The target is the UPF0102 protein Dform_00988.

Target sequence: MNKQQTGRLAEVIAREYLEKEGFRIKTTNWRCRESEIDIIAEQNGETVFVEVRAKSSAEFGSPAESVTRCKQEKLIAAAERYVSESADPAMLWRIDFIGIEFTASGPRLDHIPNAVDAIE

Starting nanobody, numbered sequentially along its chain: DVQLVESGGGLVQPGGSLRLSCAASGFTDGIYYMGWFRQAPGKEREFIGAIHVRYGLTWYAYSEKGRFTISRDNSKNTLYLQMNSLRPEDTAVYYCAAFEQIKGTRELTGYWGQGTLVTVSS

Computed backbone of the complex, before any changes:
Amino acid sequence: MNKQQTGRLAEVIAREYLEKEGFRIKTTNWRCRESEIDIIAEQNGETVFVEVRAKSSAEFGSPAESVTRCKQEKLIAAAERYVSESADPAMLWRIDFIGIEFTASGPRLDHIPNAVDAIE
Amino acid sequence: DVQLVESGGGLVQPGGSLRLSCAASGFTDGIYYMGWFRQAPGKEREFIGAIHVRYGLTWYAYSEKGRFTISRDNSKNTLYLQMNSLRPEDTAVYYCAAFEQIKGTRELTGYWGQGTLVTVSS
Repeated sequence: MNKQQTGRLAEVIAREYLEKEGFRIKTTNWRCRESEIDIIAEQNGETVFVEVRAKSSAEFGSPAESVTRCKQEKLIAAAERYVSESADPAMLWRIDFIGIEFTASGPRLDHIPNAVDAIE
Repeated sequence: DVQLVESGGGLVQPGGSLRLSCAASGFTDGIYYMGWFRQAPGKEREFIGAIHVRYGLTWYAYSEKGRFTISRDNSKNTLYLQMNSLRPEDTAVYYCAAFEQIKGTRELTGYWGQGTLVTVSS
């Protein structure tokens, strides 16, 4: 099954995009007990936790392809775990989503900054 | 100039196999992805699969269901599509394409071959 390679390619595409946009990549595939963070980057002194999604064309736009509240809560918990383990407890951070789809015309990328509100 | 030339198309019986090739020339360091697409008569072009030029990671359209395999020979700058268990519905013009790195815009520069016809029929 090529599902793992598709996800890894989507993460590579997202990383390459972020680097081109001036982000500094800190680490990828960071794991903790709570979850996994696909990409951890830095932009303008802010730590950016990035969730990468490979979108399916067969079910494009389906609510089932949206990040669930359960997944959002796990991402928040993982981000907070990362921050708590750092030397800078006052670091600014946010969670972004990047969706990637191959269309009839080639690859397309949607970048949604601040996609997860930690208060919610 | 980036040029892509597909070959290997032809007539094949249902259940058969075929390997398409895409010879690429004029590539620069700015080409990050290559892929296969097809267009059946009267239908919209559809994505089959893609490969990262440097890392070899692949992405297949959900609909291909494991019958097709993409590979690349870096030394010859050639992209391949191995098609197995072919069905009449696979009849189409098959296109090779190459893409630059995705930028801050959603528009991407793509380079396309002329296509090679695959006909699956008794």

All structures described here, and every gain, loss or lack of change in binding, are computed estimates rather than measurements.

The first mutant combines L57→V in the binder's CDR2 with F99→I in CDR3. In the starting nanobody, our initial working design, L57 rests against target R8 and L9, and F99 against target G106 and P107. The pair is predicted to weaken binding greatly, and neither mutation is kept. The mutant cannot be placed reliably on the target, so its contacts are unknown. Both new side chains are smaller and branch close to the backbone, which could spoil the packing, but their effects cannot be separated.

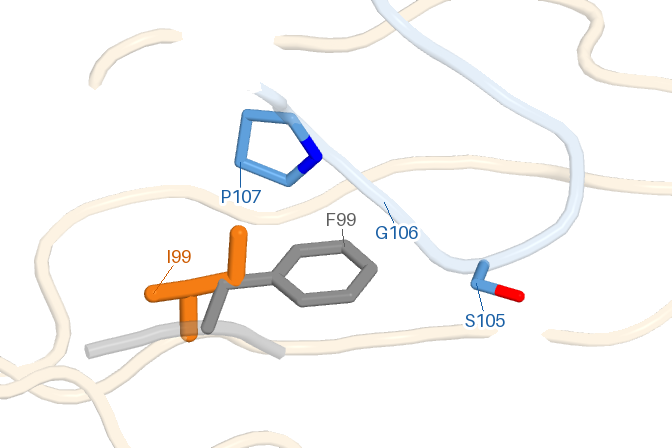
F99→I overlaid on the earlier design's pose, with the old side chain in gray, the new one in orange and target S105, G106 and P107 in blue. Each close-up shows one of several predicted models, with close polar atoms joined by dashes; the text follows the consensus of the predictions, so the two can differ.

Q101→K replaces a CDR3 glutamine that lies against target E16 and K20 and hydrogen-bonds to the backbone of E16. The result is a large predicted loss, so glutamine stays. No trustworthy bound structure emerges. Lysine might seem a good partner for the acidic E16, but it would also bring a positive charge close to target K20, and that repulsion is one possible explanation.

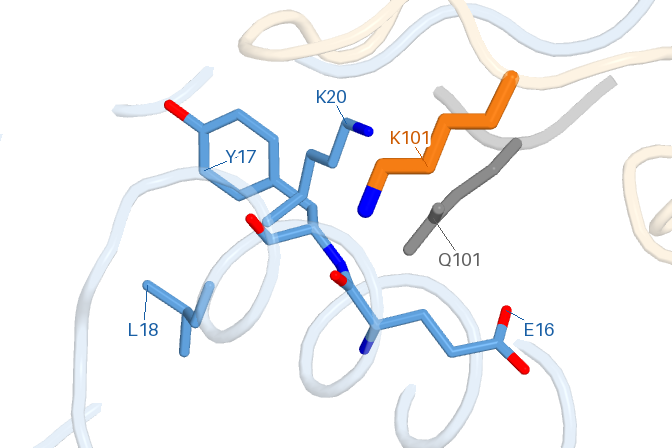
Q101→K overlaid on the earlier design's pose, with target E16, Y17, L18 and K20.

F99→T changes only the binder ring that covers target G106 and P107. This mutant is predicted to bind far worse and is set aside. Its position on the target is uncertain, so we can reason only from chemistry. Glycine leaves the backbone exposed and proline stacks well against aromatic rings, and a small, polar threonine probably cannot cover such a surface.

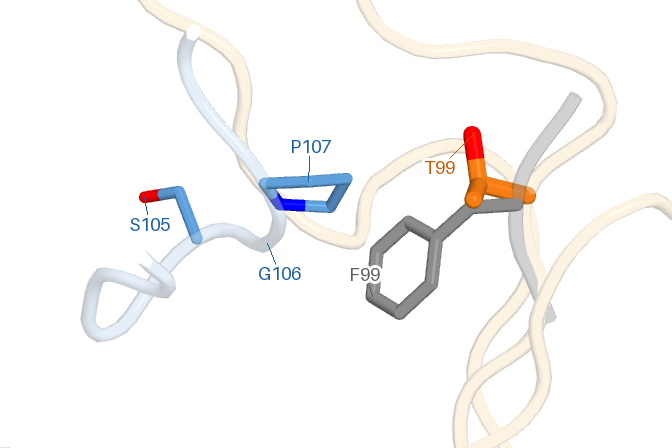
F99→T superimposed on the earlier design's pose, beside target S105, G106 and P107.

In CDR1, Y33→H alters a residue with two roles: packing against target L9 and I13, and hydrogen-bonding to target E16. Predicted binding falls sharply, and the working design is unchanged. There is no dependable model of the new contacts. Histidine is still aromatic, but its ring is more polar and may be a poor neighbor for the two hydrophobic side chains on the target helix.

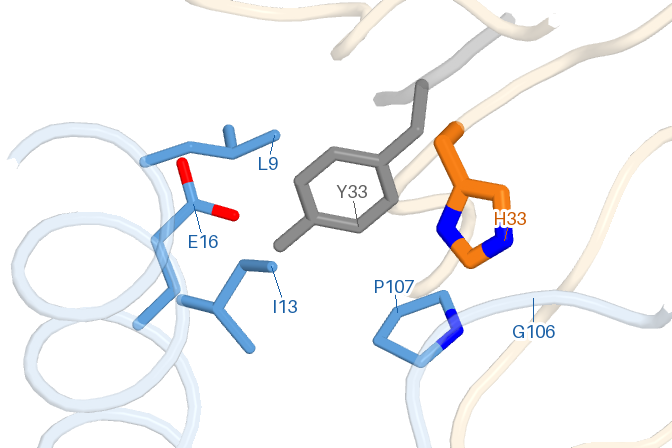
Y33→H with target L9, I13, E16, G106 and P107.

The next mutant pairs Y55→P in CDR2 with G104→A in CDR3. Binder Y55 touches target V12, while the backbone of G104 hydrogen-bonds to target E21. Together they produce a large predicted loss and are dropped. No convincing complex is obtained. Either mutation could distort its loop, since proline restricts the backbone and alanine disfavors some conformations open to glycine, but this mutant cannot tell us which matters.

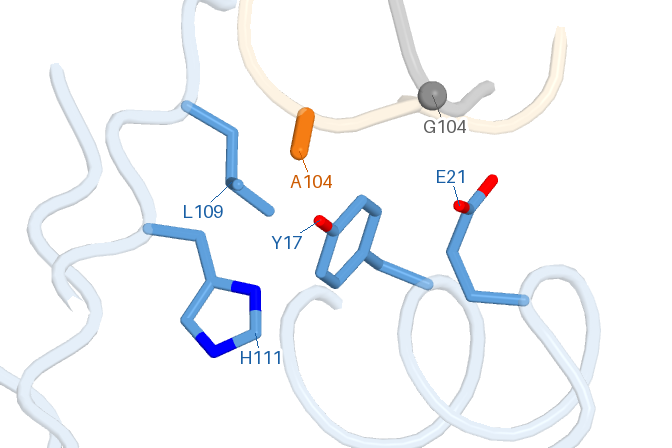
G104→A overlaid on the earlier design's pose, with target Y17, E21, L109 and H111.

I31→R in CDR1 comes together with L108→F in CDR3. Binder I31 has no consistent contact with the target, and L108 leans on target P107. The combination is predicted to strengthen binding and becomes the working design. R31 only grazes target E16, F108 retains the contact with P107, and binder Q101 gains a backbone hydrogen bond to target K20. Arginine may complement the acidic residues of the helix, and phenylalanine may cover the proline more fully. Neither can be credited alone.

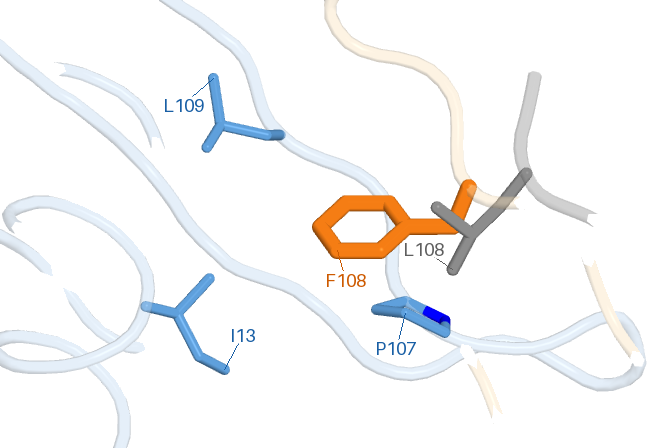
L108→F with target I13, P107 and L109.

R106→T acts on a CDR3 arginine that formed a salt bridge with target D110 at the start, but in the working design lies against target Y17, L109 and H111. This is a predicted gain, and it is carried forward. Threonine keeps the packing on Y17 and L109 and adds a hydrogen bond to the backbone of L109, while binder K103 now meets target K20. A short side chain that both packs and hydrogen-bonds may anchor the loop at less cost in flexibility than a long arginine.

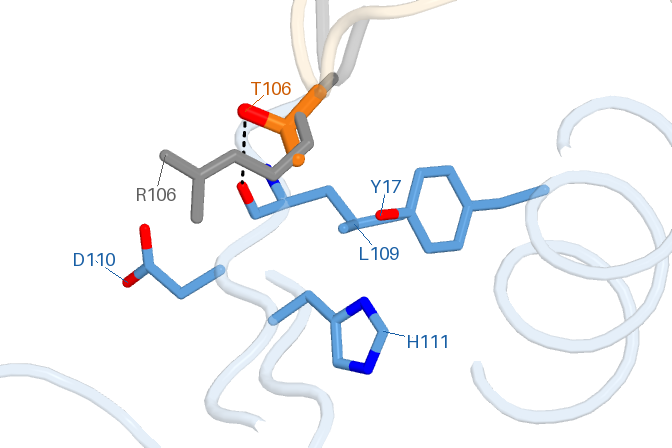
R106→T with target Y17, L109, D110 and H111.

L57→T changes the CDR2 leucine that sits against target R8 and L9. The mutant is predicted to bind worse, so leucine is retained. Threonine still reaches both residues, but binder H52 loses its packing on L9, and binder T58 loses its backbone hydrogen bond to target Q5. The longer, nonpolar leucine probably helps seat the whole loop. Notice that a mutated position can keep its own partners while its neighbors lose theirs.

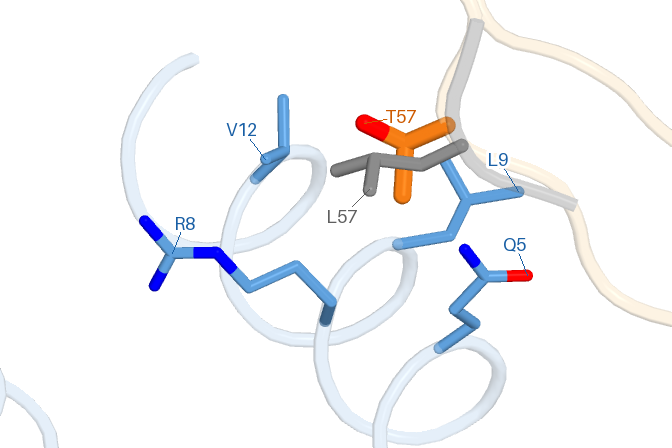
L57→T with target Q5, R8, L9 and V12.

Next door, T58→A replaces a binder residue whose backbone hydrogen-bonds to target Q5 and to the backbone of target T6. A predicted loss follows, and the mutation is not adopted. Alanine makes only glancing contact with target Q5, T6 and L9. Although it has the same backbone groups, the hydrogen bonds are gone, which suggests that the threonine side chain helps hold this stretch in position.

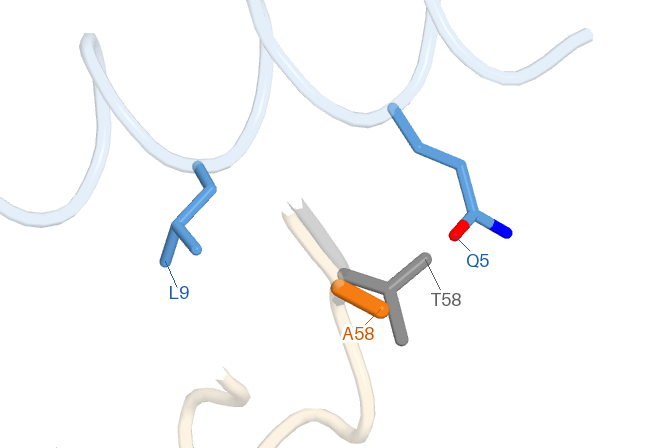
T58→A with target Q5 and L9.

R31→K exchanges one positive side chain for another in CDR1, where the working design's arginine now forms a salt bridge with target E19. Predicted binding is essentially unchanged, and R31 stays. Lysine finds no lasting partner on the target. This particular salt bridge therefore seems to contribute little, although a general benefit from positive charge here remains possible.

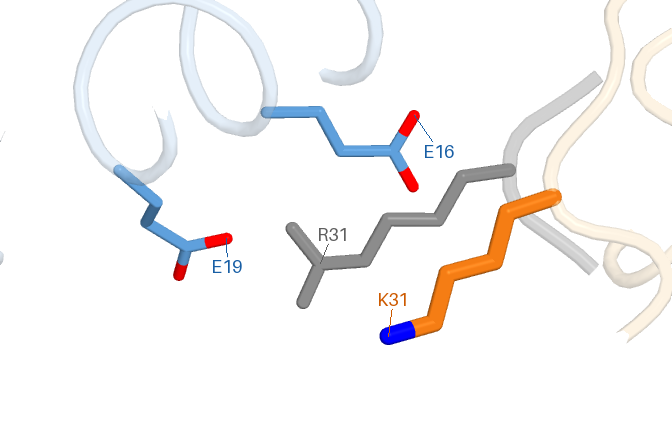
R31→K with target E16 and E19.

Y33→V returns to the CDR1 tyrosine, which at this stage packs against target I13 and hydrogen-bonds to target E16. The mutant is predicted to bind better and takes over as the working design. Valine gives up the hydrogen bond but touches both I13 and target F102, and binder F108 now reaches I13 as well. Compare the large predicted loss with histidine, albeit in an earlier design. The site appears to favor a compact hydrophobic group, which may let the surrounding nonpolar residues settle together.

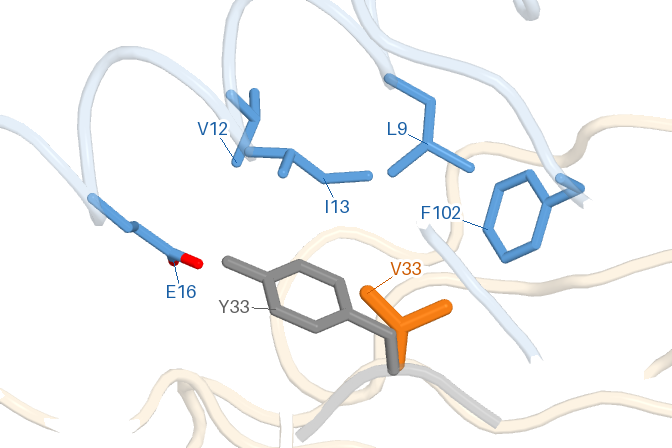
Y33→V with target L9, V12, I13, E16 and F102.

W59→Y and F99→Y are made together. W59, in CDR2, is surrounded by target T6, L9 and A10 on the helix and A54, I100, E101 and F102 on the strands. Binder F99 lies along target S105, G106 and P107. The pair is predicted to weaken binding and is discarded.

Y99 keeps its packing and adds a hydrogen bond to the backbone of S105, whereas Y59 retains only T6 and F102. Binder L57 picks up target V12, but binder V33 and F37 lose contact with target F102 and G106, respectively, and binder T58 loses its backbone hydrogen bond to target Q5. Poorer filling of the tryptophan's site is a plausible cause, though neither mutation is tested alone.

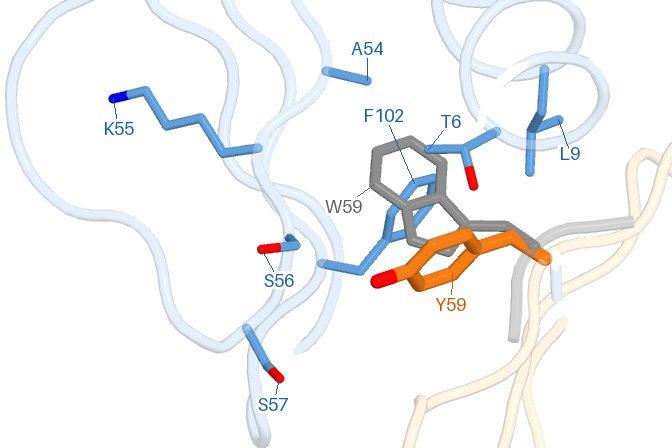
W59→Y with target T6, L9, A54, K55, S56, S57 and F102.

E100→Y replaces a CDR3 glutamate that only brushes target K20. The predicted effect is neutral, and the working design keeps glutamate. Tyrosine makes the same marginal contact. When removing a charge and adding a ring matter so little, the side chain probably has little part in the interface.

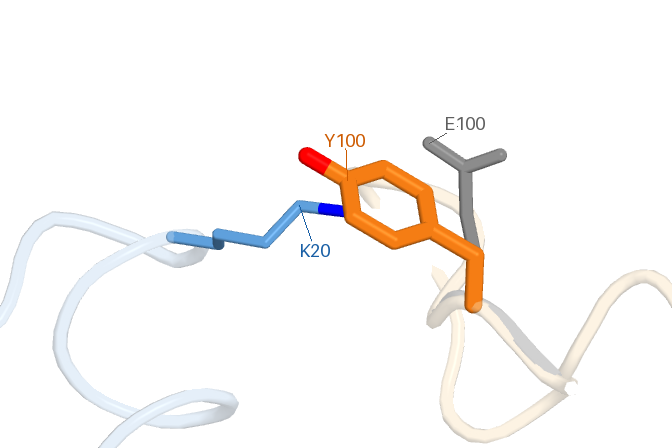
E100→Y with target K20.

Q101→L revisits the binder glutamine, which now packs against target Y17 and K20, makes a backbone hydrogen bond to K20 and hydrogen-bonds to target E21. The mutant is predicted to bind about as well, and Q101 remains. Leucine lies against target E16, Y17 and K20 without those hydrogen bonds. Elsewhere, binder Y60, K103 and F108 lose their contacts with target M1, K20 and L109, respectively. Nonpolar packing may compensate, though the contacts alone do not explain the even result. Tolerance of leucine fits the idea that lysine's charge was the difficulty earlier.

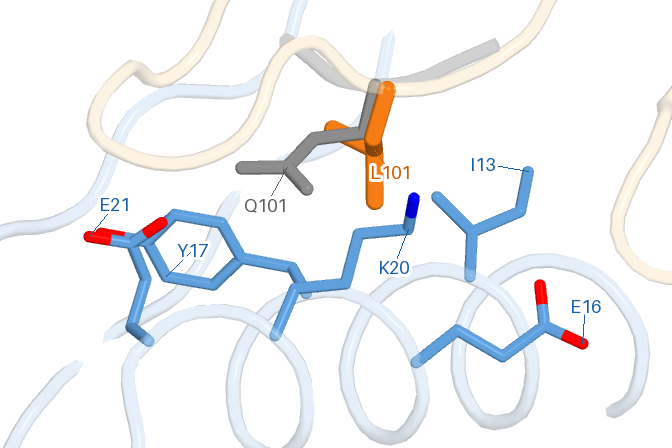
Q101→L with target I13, E16, Y17, K20 and E21.

F108→I puts a branched aliphatic side chain in place of the CDR3 ring that touches target I13, P107 and L109. This brings a predicted loss, so phenylalanine is kept. Isoleucine reaches only P107. Binder Y60 and F99 also lose contact with target M1 and S105, respectively, and binder Q101 loses its hydrogen bond to target E21. The ring seems to bridge the target's helix and strand in a way the smaller residue cannot.

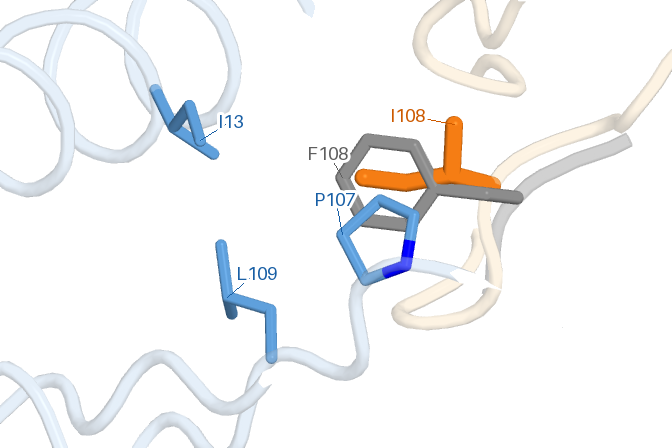
F108→I with target I13, P107 and L109.

A50→S adds a hydroxyl to a small CDR2 residue resting on target F102. There is no appreciable change in predicted binding, and alanine stays. Serine makes the same contact and forms no new hydrogen bond with the target. It is apparently small enough to fit without offering anything extra.

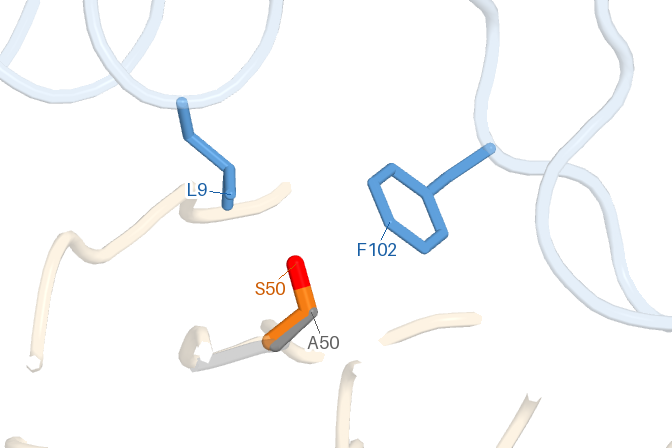
A50→S with target L9 and F102.

F99→L places leucine where the binder's ring lies along target S105, G106 and P107. The mutation is predicted to weaken binding severely and is rejected. No reliable bound arrangement is found. Together with the threonine mutant, and consistent with the double mutant containing isoleucine, this suggests that hydrophobicity is not enough: this part of the target seems to need a broad, flat aromatic face.

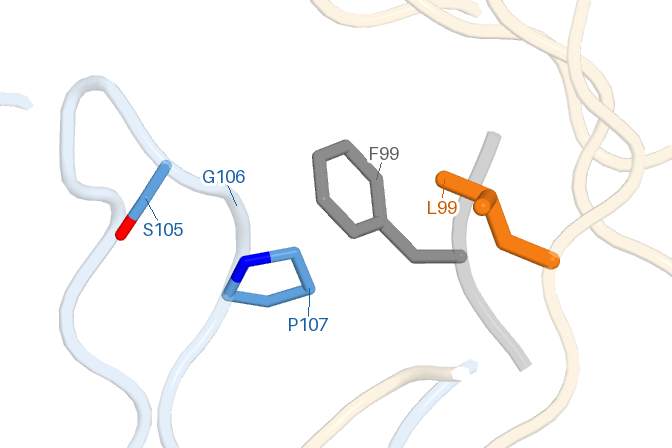
F99→L with target S105, G106 and P107.

Y55→F removes the hydroxyl from a CDR2 tyrosine that touches target V12 and, in the working design, hydrogen-bonds to target R15. Predicted binding holds about level, and tyrosine is retained. Phenylalanine preserves the packing on V12 without the hydrogen bond. That bond probably adds little, as is common where water can satisfy the same polar groups.

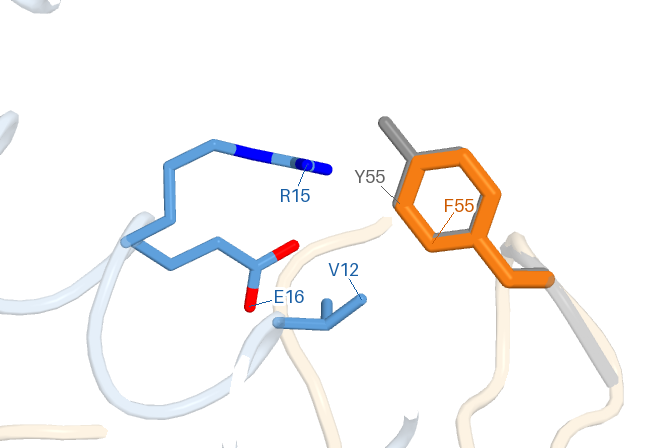
Y55→F with target V12, R15 and E16.

The best design overall carries I31→R, Y33→V, R106→T and L108→F. It is predicted to bind far better than the starting nanobody, and its interface is modelled with confidence.

Final sequence: DVQLVESGGGLVQPGGSLRLSCAASGFTDGRYVMGWFRQAPGKEREFIGAIHVRYGLTWYAYSEKGRFTISRDNSKNTLYLQMNSLRPEDTAVYYCAAFEQIKGTTEFTGYWGQGTLVTVSS

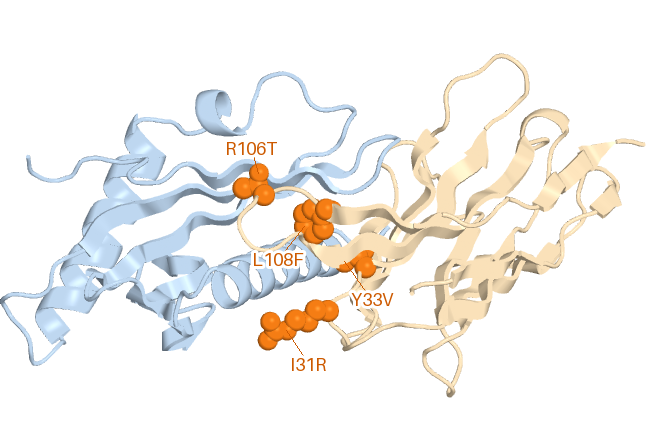
The whole final complex, with the target in pale blue, the binder in pale orange and the side chains that differ from the start as orange spheres.

Against this target, the predictions favor a hydrophobic center built around the binder's aromatic residues. Tryptophan at 59 fits between the target's helix and strands, phenylalanine at 99 covers target S105 to P107, and phenylalanine at 108 spans target I13, P107 and L109. Beside them, compact side chains suit the surface around target F102: valine at binder position 33, and alanine or serine at 50.

Around that center, the predictions favor residues that appear to seat the binder's loops. These are L57 and T58 against the early part of the target helix, and T106 with its hydrogen bond to the backbone of target L109. Binder position 101 accepts uncharged glutamine or leucine. There is also latitude for arginine or lysine at 31, tyrosine or phenylalanine at 55, and glutamate or tyrosine at 100.

The predictions argue against giving up the binder's rings at 99 or 108, shortening 57 or 58, and placing histidine at 33 or lysine at 101. Tyrosine at 59, proline at 55 and alanine at 104 also call for caution, although each appears only in a double mutant. Overall, well-fitted packing and backbone hydrogen bonds seem to matter more to predicted binding than individual side-chain bonds to the charged residues of the target helix.